# Fitting a nanobody to a START-like domain

The starting design is a 124-residue nanobody that sits with all three binding loops, CDR1 to CDR3, against a START-like domain-containing protein from Bacteroidota. Nothing here is measured: every structure and every effect on binding is a model's prediction.

The target: MSAYKKFTLEYGFKTTPRLLYTAISTPEGLSRWFADMVMTEEDDIFTFKWEDSEQKARLTRFKENEFVQFTWLDDERGERFIEMHIQNEPVSSEVALIITDHSEDIDLDFSQRIWDAQVKKLQRLFNA

The starting nanobody: DVQLVESGGGLVQAGGSLRLSCAASGFTFSKYLMYWGRQAPGKGREWVSGIDGDGGYTAYASSVKGRFTISRDNAKNTLYLQMNNLKPEDTALYYCARAPIGPGAISSMGSAHWGQGTQVTVSS

Backbone model:
């Protein structure tokens, strides 16, 4: 038996909270950076596909222009989720994306490297 | 069909070395994060090591760091684990796994595609 370790990562974007929220909360937005294809069922079940893999999550918490939380449905404990939270920078046109994720047994630097690669795709959508 | 076949296990004396291989087929090997895991008798599954798709980053459990080296040959669709200075505590069934692409999914060894495993037994 193992316990999940929570960690957070922060990335900067030159965009608005609304545009970033669209990219992290909709099937169309997520399919541009997070997965190869994204579909929804009943408005709260998201299926993410990568080649011949798929993972399903429930959108368990959200607030428009602020955050989304996806809880993975393949986790028997119901405890593993990702959360993406948008935070305004007070004196600029930039926003921060704060990602909360969980690691079971994997080196946290390894997890960060994987996120860095995916978030670079997202940053390119805003062509900073 | 995704298939992962491990080989290279066996009986070895403490302090010895073994090299495990995992032959992969049925998917684009170079796109996937790959893991080695192990399970000792009567114990839960333990993640041992991981490597990203192009081999540029590797990570290890603290219990094997400095003794084990993960590598891959994308031209041969093969994952490797070089195990040096083996200890009786390393005795386990060793298996490889394909992790899904995508950052949220890699935090779990919940990939559906584990191999059958290869037994490593380290005698004292």
């Amino acid at each position: 038996m193992s316990a999940y370790k929570k960690f957070t990562l922060e990335y900067g974007f030159k965009t608005t909270p609304r545009l970033l929220y669209t990219a992290i909360s909709t099937p169309e937005g997520l399919s541009r950076w997070f997965a190869d294809m994204v579909m929804t069922e009943e408005d709260d079940i998201f299926t993410f596909k990568w080649e011949d893999s798929e993972q399903k999550a429930r959108l368990t918490r959200f607030k428009e222009n602020e955050f989304v939380q996806f809880t993975w449905l393949d986790d028997e404990r119901g405890e593993r989720f990702i959360e993406m939270h948008i935070q305004n920078e007070p004196v600029s046109s930039e926003v921060a994306l704060i990602i909360t994720d969980h690691s079971e047994d994997i080196d946290l630097d390894f997890s960060q490297r994987i996120w860095d690669a995916q978030v670079k795709k997202l940053q390119r959508l805003f062509n900073a | 069909d995704v298939q992962l076949v491990e080989s290279g296990g066996g009986l070895v004396q403490a302090g010895g070395s073994l090299r495990l291989s995992c032959a992969a087929s049925g998917f684009t090997f170079s796109k996937y994060l790959m893991y080695w895991g192990r399970q000792a008798p009567g114990k839960g599954r333990e993640w041992v090591s991981g490597i990203d798709g192009d081999g540029g980053y590797t990570a290890y459990a603290s219990s094997v760091k400095g003794r084990f080296t993960i590598s891959r040959d994308n031209a041969k669709n093969t994952l490797y684990l070089q195990m040096n200075n083996l200890k009786p505590e390393d005795t386990a069934l060793y298996y490889c796994a394909r992790a899904p692409i995508g950052p949220g999914a890699i935090s779990s060894m919940g990939s559906a595609h584990w191999g059958q495993g290869t037994q490593v037994t380290v005698s004292s």

Numbering is sequential along each chain, without an antibody scheme. In CDR3, Pro103 nestles among target Phe34, Ile114, Trp115 and Gln118, while Arg98 forms a salt bridge with target Asp52. CDR2 rests on the target helix carrying Phe110, and CDR1 meets target Glu51.

## 1. What do A105L and I106L do?

Predicted affinity rises, and the pair becomes the baseline, the design that the next step builds on. In CDR3, Ala105 meets only target Gln55, whereas leucine also reaches Trp50 and Trp72. Leu106 keeps target Ile114 and adds Asp107, Phe110 and a backbone hydrogen bond to Arg80. Either replacement could help by covering aromatic surface.

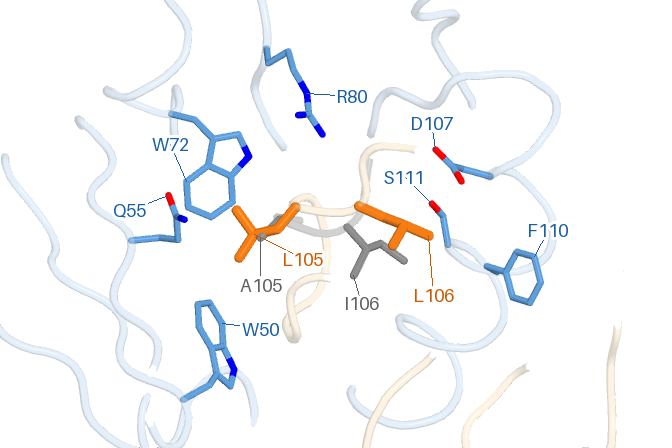
A105L and I106L, with old side chains gray, new ones orange, and target residues including Trp50, Trp72 and Phe110 blue. Dashes in these pictures mark polar contacts in a single prediction; the text counts only contacts that most of the models share.

## 2. How do K31H and S108H fare?

They score above the baseline and are kept. In CDR1, His31 trades lysine's salt bridge with target Glu51 for a hydrogen bond. In CDR3, position 108 leaves target Glu104, Ile106 and Asp107 to hydrogen-bond with Asp74. Both histidines find acidic partners, but their contributions cannot be separated.

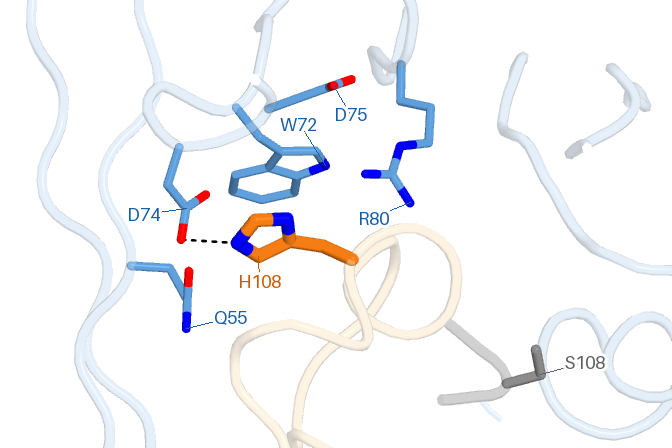
S108H near target Trp72, Asp74 and Arg80, with the old binder laid onto the new pose.

## 3. What about L33I and G102Q?

These replacements are predicted to stabilize the complex, and both stay. The pose shifts, and Ile33 in CDR1 touches target Ile114 as well as Phe110. Where Gly102 only grazes the surface, glutamine lies against target Trp50 and Gln55, perhaps filling a gap beside CDR3.

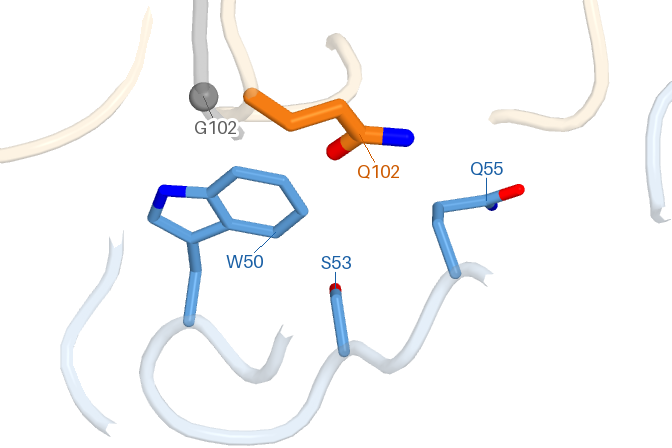
G102Q beside target Trp50, Ser53 and Gln55.

## 4. What follows from F27P, T28V and L106K?

Predicted affinity falls, so the baseline stands. The two CDR1 positions make little contact before or after. Lys106 abandons leucine's place on target Phe110, Ser111 and Ile114 for Tyr4, Arg80 and Glu104. A charge plausibly suits that largely nonpolar patch poorly, though proline could also disturb CDR1.

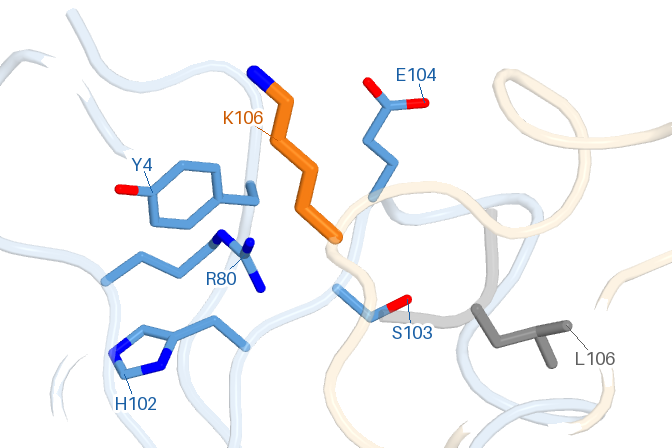
L106K near target Tyr4, Arg80 and Glu104, with the old binder laid onto the new pose.

## 5. What does S111L do?

It scores above the baseline and is carried forward. Neither serine nor leucine at this CDR3 position touches the target consistently, so direct contacts do not explain the gain. The effect may be indirect: the binder's Tyr35 now engages target Asp107 and Phe110, although some CDR3 contacts disappear.

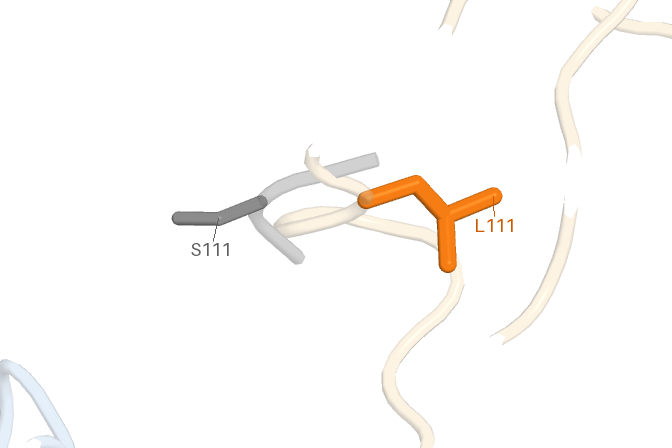
S111L, with no target residue close enough to draw.

## 6. How do I51F, D52V and L106W compare?

Predicted affinity rises, and all three join the baseline. In CDR2, Val52 gives up aspartate's salt bridge to target Arg113 and instead lies across Phe110, Arg113, Ile114 and Ala117. Position 51 stays peripheral. Trp106 loses leucine's backbone bond to target Arg80 but gains Ile114 and a hydrogen bond to Asp107. Fuller coverage of the helix's nonpolar face probably outweighs the lost bonds.

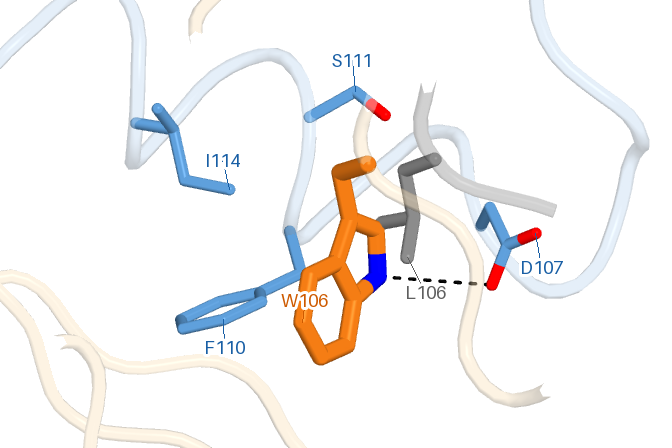
L106W against target Asp107, Phe110, Ser111 and Ile114.

## 7. What comes of T58L?

The design scores level with the baseline, so Thr58 stays. Either side chain at this CDR2 position only brushes target Arg113, which likely leaves leucine little to bury.

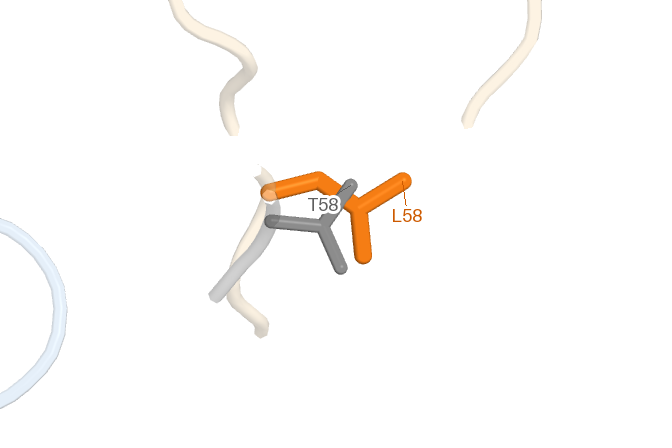
T58L, with no target residue near enough to show.

## 8. What happens with Y57W and P103W?

Predicted affinity falls sharply, and neither is kept. In the baseline, Tyr57 in CDR2 lies on target Arg113, Asp116 and Ala117, while Pro103 occupies its original niche. The variant cannot be placed reliably, so its contacts are unknown. Either tryptophan might be too bulky.

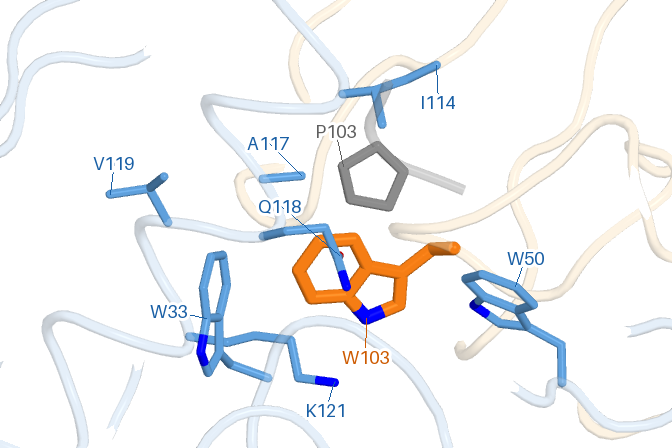
P103W laid onto the earlier pose, near target Trp50, Ile114 and Gln118.

## 9. And P103Y alone?

It scores far below the baseline and is dropped. Again no dependable pose emerges, but this time a single replacement is responsible. Proline's compact ring probably fits the space beside target Phe34 and Trp115, and its rigid backbone may shape CDR3.

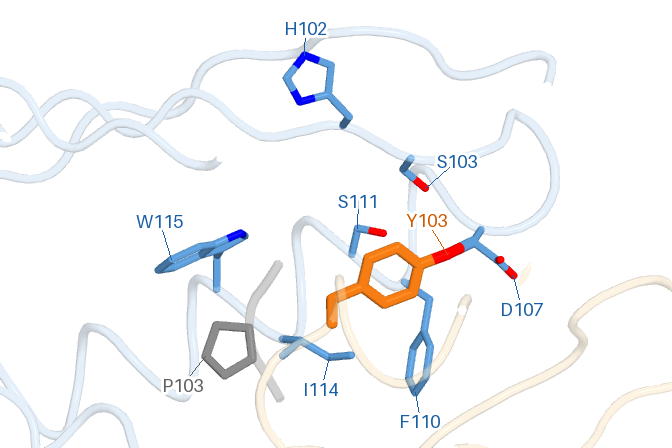
P103Y with target residues including Phe110, Ile114 and Trp115.

## 10. Where do I101L and L105W lead?

The pair is predicted to destabilize the complex greatly and is set aside. Ile101 bonds through the backbone to target Trp50, whereas Leu101 bonds to Gln118. Trp105 loses leucine's hold on target Gln55 and Trp72 and finds no lasting substitute, suggesting that the altered loop seats poorly.

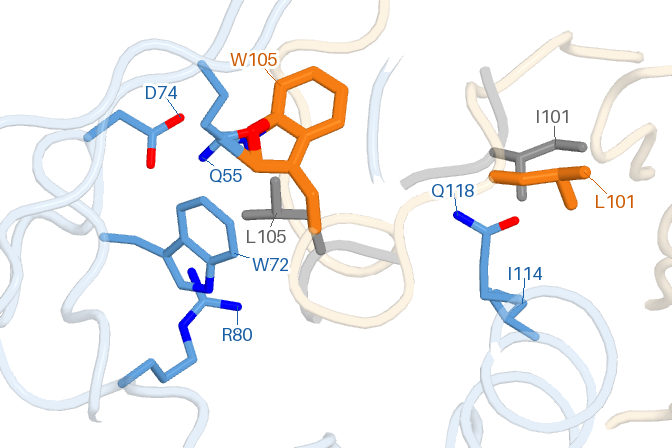
I101L and L105W with target Gln55, Trp72 and Gln118.

## 11. What is the effect of V52D and Y57P?

Predicted affinity falls steeply, leaving the baseline unchanged. Val52 and Tyr57 both lie along the target helix, and without them no trustworthy pose appears. Earlier designs accommodate aspartate at 52, which casts suspicion on proline, but this step isolates neither.

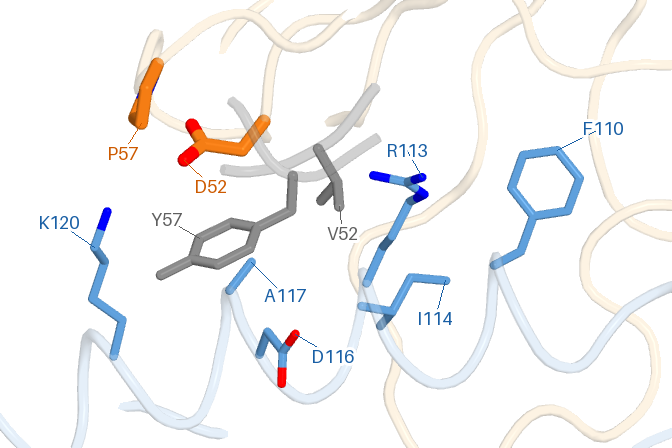
V52D and Y57P with target Phe110, Arg113, Asp116 and Ala117.

## 12. How do A59H, I101N and H108K turn out?

Together they score far below the baseline and are discarded. They alter three attachments at once: Ala59 on target Asp109 and Phe110, Ile101 on target Trp50 and Gln118, and His108 on target Ile106 and Asp107. The new pose is too uncertain to show which matters most.

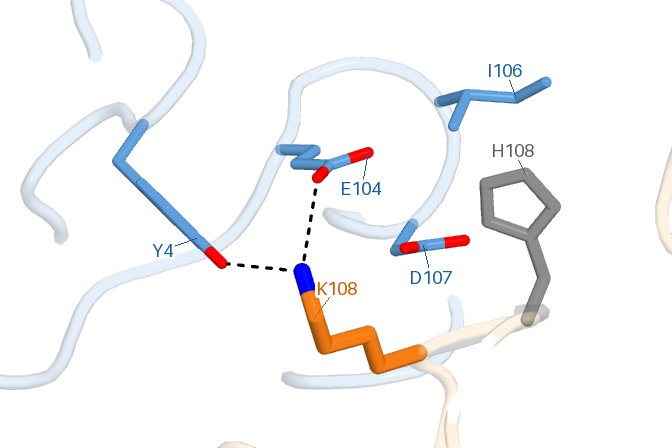
H108K with target Tyr4, Glu104, Ile106 and Asp107.

## 13. What does W106L change?

Predicted affinity falls a long way, so tryptophan stays. Leucine leaves target Asp107, Phe110 and Ile114 for Tyr4, Arg80, Ser103 and Glu104, and neighbouring Leu105 loses its contacts. Leucine sits on the helix in earlier baselines, so the need for tryptophan seems to depend on the surrounding replacements.

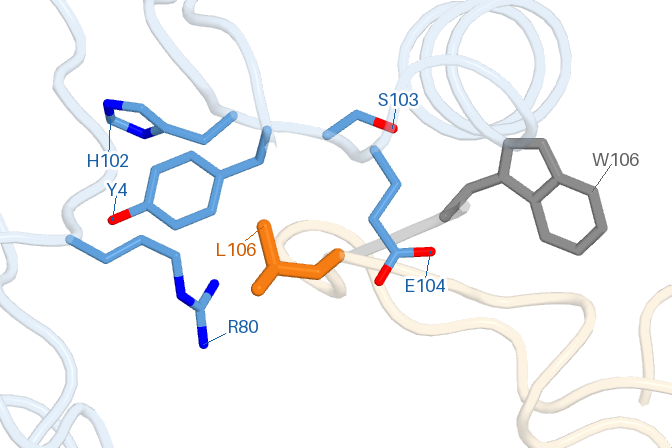
W106L near target Tyr4, Arg80 and Ser103, with the old binder laid onto the new pose.

## 14. What about Y57W with H108L?

This variant scores far below the baseline and is not retained. Trp57 keeps target Arg113 and Asp116 but loses Ala117. Leu108 moves to target Phe110, giving up histidine's hydrogen bonds to Asp107. Losing that polar attachment may be costly, though Y57W could share the blame.

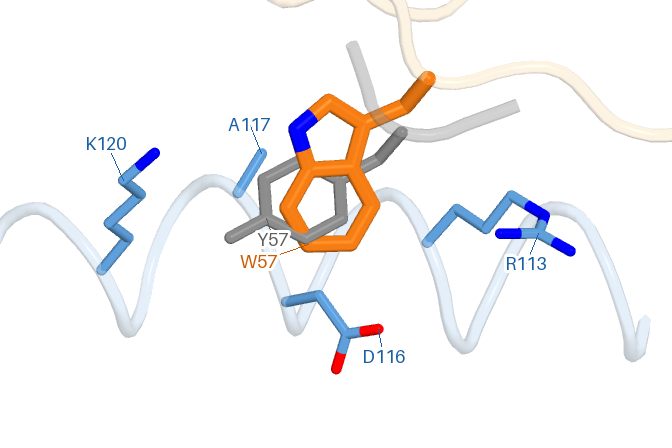
Y57W beside target Arg113, Asp116, Ala117 and Lys120.

## 15. How do Q102F and S107T fare?

They are predicted to destabilize the complex, and the baseline holds. Phe102 reaches an aromatic cluster of target Phe34, Phe48, Trp50 and Trp72, but sacrifices glutamine's hydrogen bond to Ser53. Thr107 bonds to target Asp107, which serine only skims, while Trp106 loses its own bond there. The extra packing apparently fails to compensate.

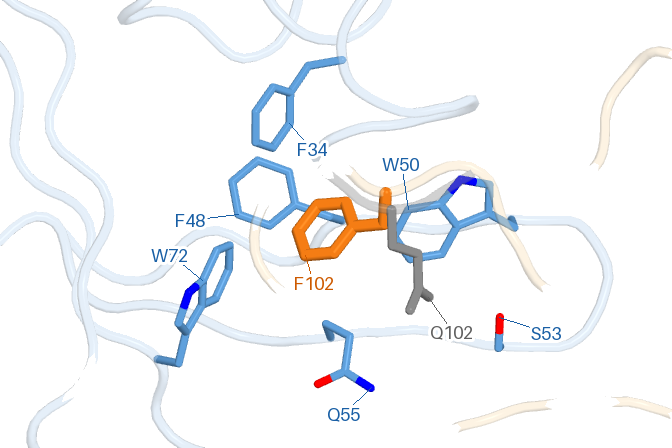
Q102F among target Phe34, Phe48, Trp50, Ser53 and Trp72.

## 16. What follows from Y57D and W106Y?

Predicted affinity falls sharply, and both are dropped. Asp57 gains a salt bridge to target Lys120 but no longer covers Arg113 and Asp116. Tyr106 leaves the helix for target Tyr4, Arg80, Ser103 and Glu104, hinting that an aromatic ring alone cannot stand in for tryptophan.

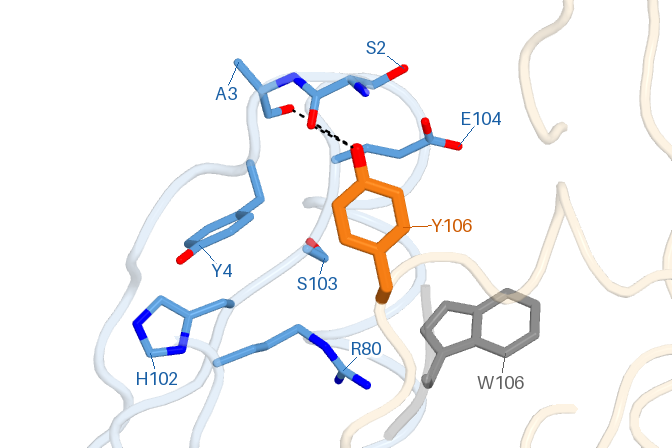
W106Y near target Tyr4, Arg80 and Glu104, with the old binder laid onto the new pose.

## 17. What do G50M, L105Y and W106A do?

The trio scores far below the baseline and is rejected. In a shifted pose, Met50 in CDR2 rests on target Phe110 and Arg113, where glycine contributes little. However, Tyr105 loses target Trp72 and hardly meets Gln55, while Ala106 loses target Phe110 and Ile114. The loosened CDR3 probably costs more than methionine adds.

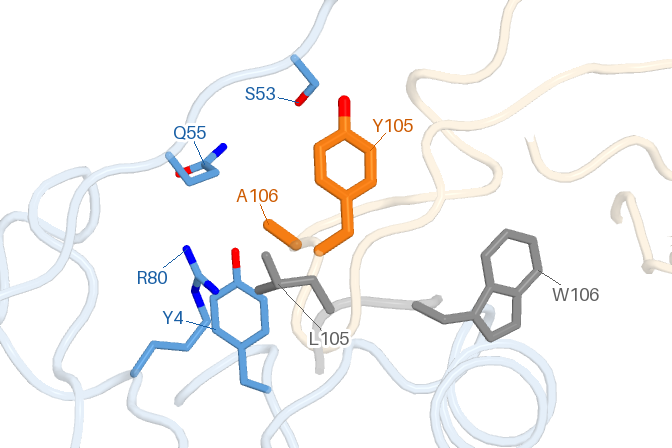
L105Y and W106A with target Tyr4, Gln55 and Arg80, with the old binder laid onto the new pose.

## The resulting design

The best design comes from step 6 and scores far above the start, with a confidently predicted interface. It carries K31H, L33I, I51F, D52V, G102Q, A105L, I106W, S108H and S111L.

Its sequence: DVQLVESGGGLVQAGGSLRLSCAASGFTFSHYIMYWGRQAPGKGREWVSGFVGDGGYTAYASSVKGRFTISRDNAKNTLYLQMNNLKPEDTALYYCARAPIQPGLWSHMGLAHWGQGTQVTVSS

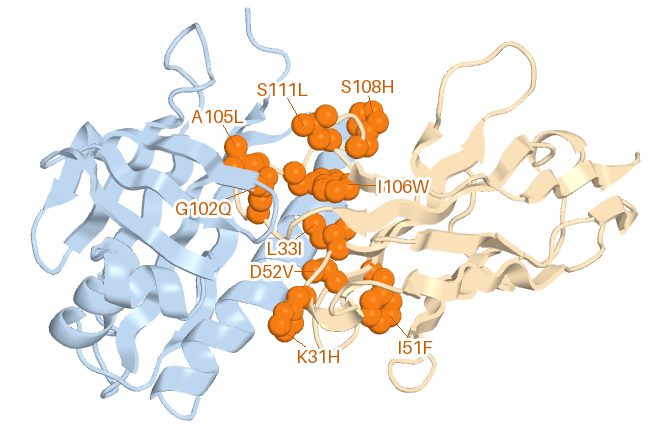
The final complex, with the target pale blue, the binder pale orange and side chains that differ from the start as orange spheres.

## What this target wants

The predictions favor nonpolar coverage of target Phe110 and Ile114, supplied by the binder's Ile33, Val52 and Trp106, with its Tyr57 farther along the helix. They also favor compact Pro103 beside target Trp115 and medium-sized Leu105 against target Trp72. Single replacements support Pro103, Trp106 and, away from the interface, Leu111. The other preferences are inferred from combined changes.

Around this core, the favored design keeps polar partners: Tyr32 for target Glu51, Arg98 for target Asp52, Gln102 for target Ser53, and His108 for target Asp107. In the binder, the predictions argue against large aromatics at 102, 103 and 105, smaller or charged substitutes for Trp106, and replacing Tyr57, Ile101 or His108. An added contact seems worth little when it displaces one that holds the loops in position.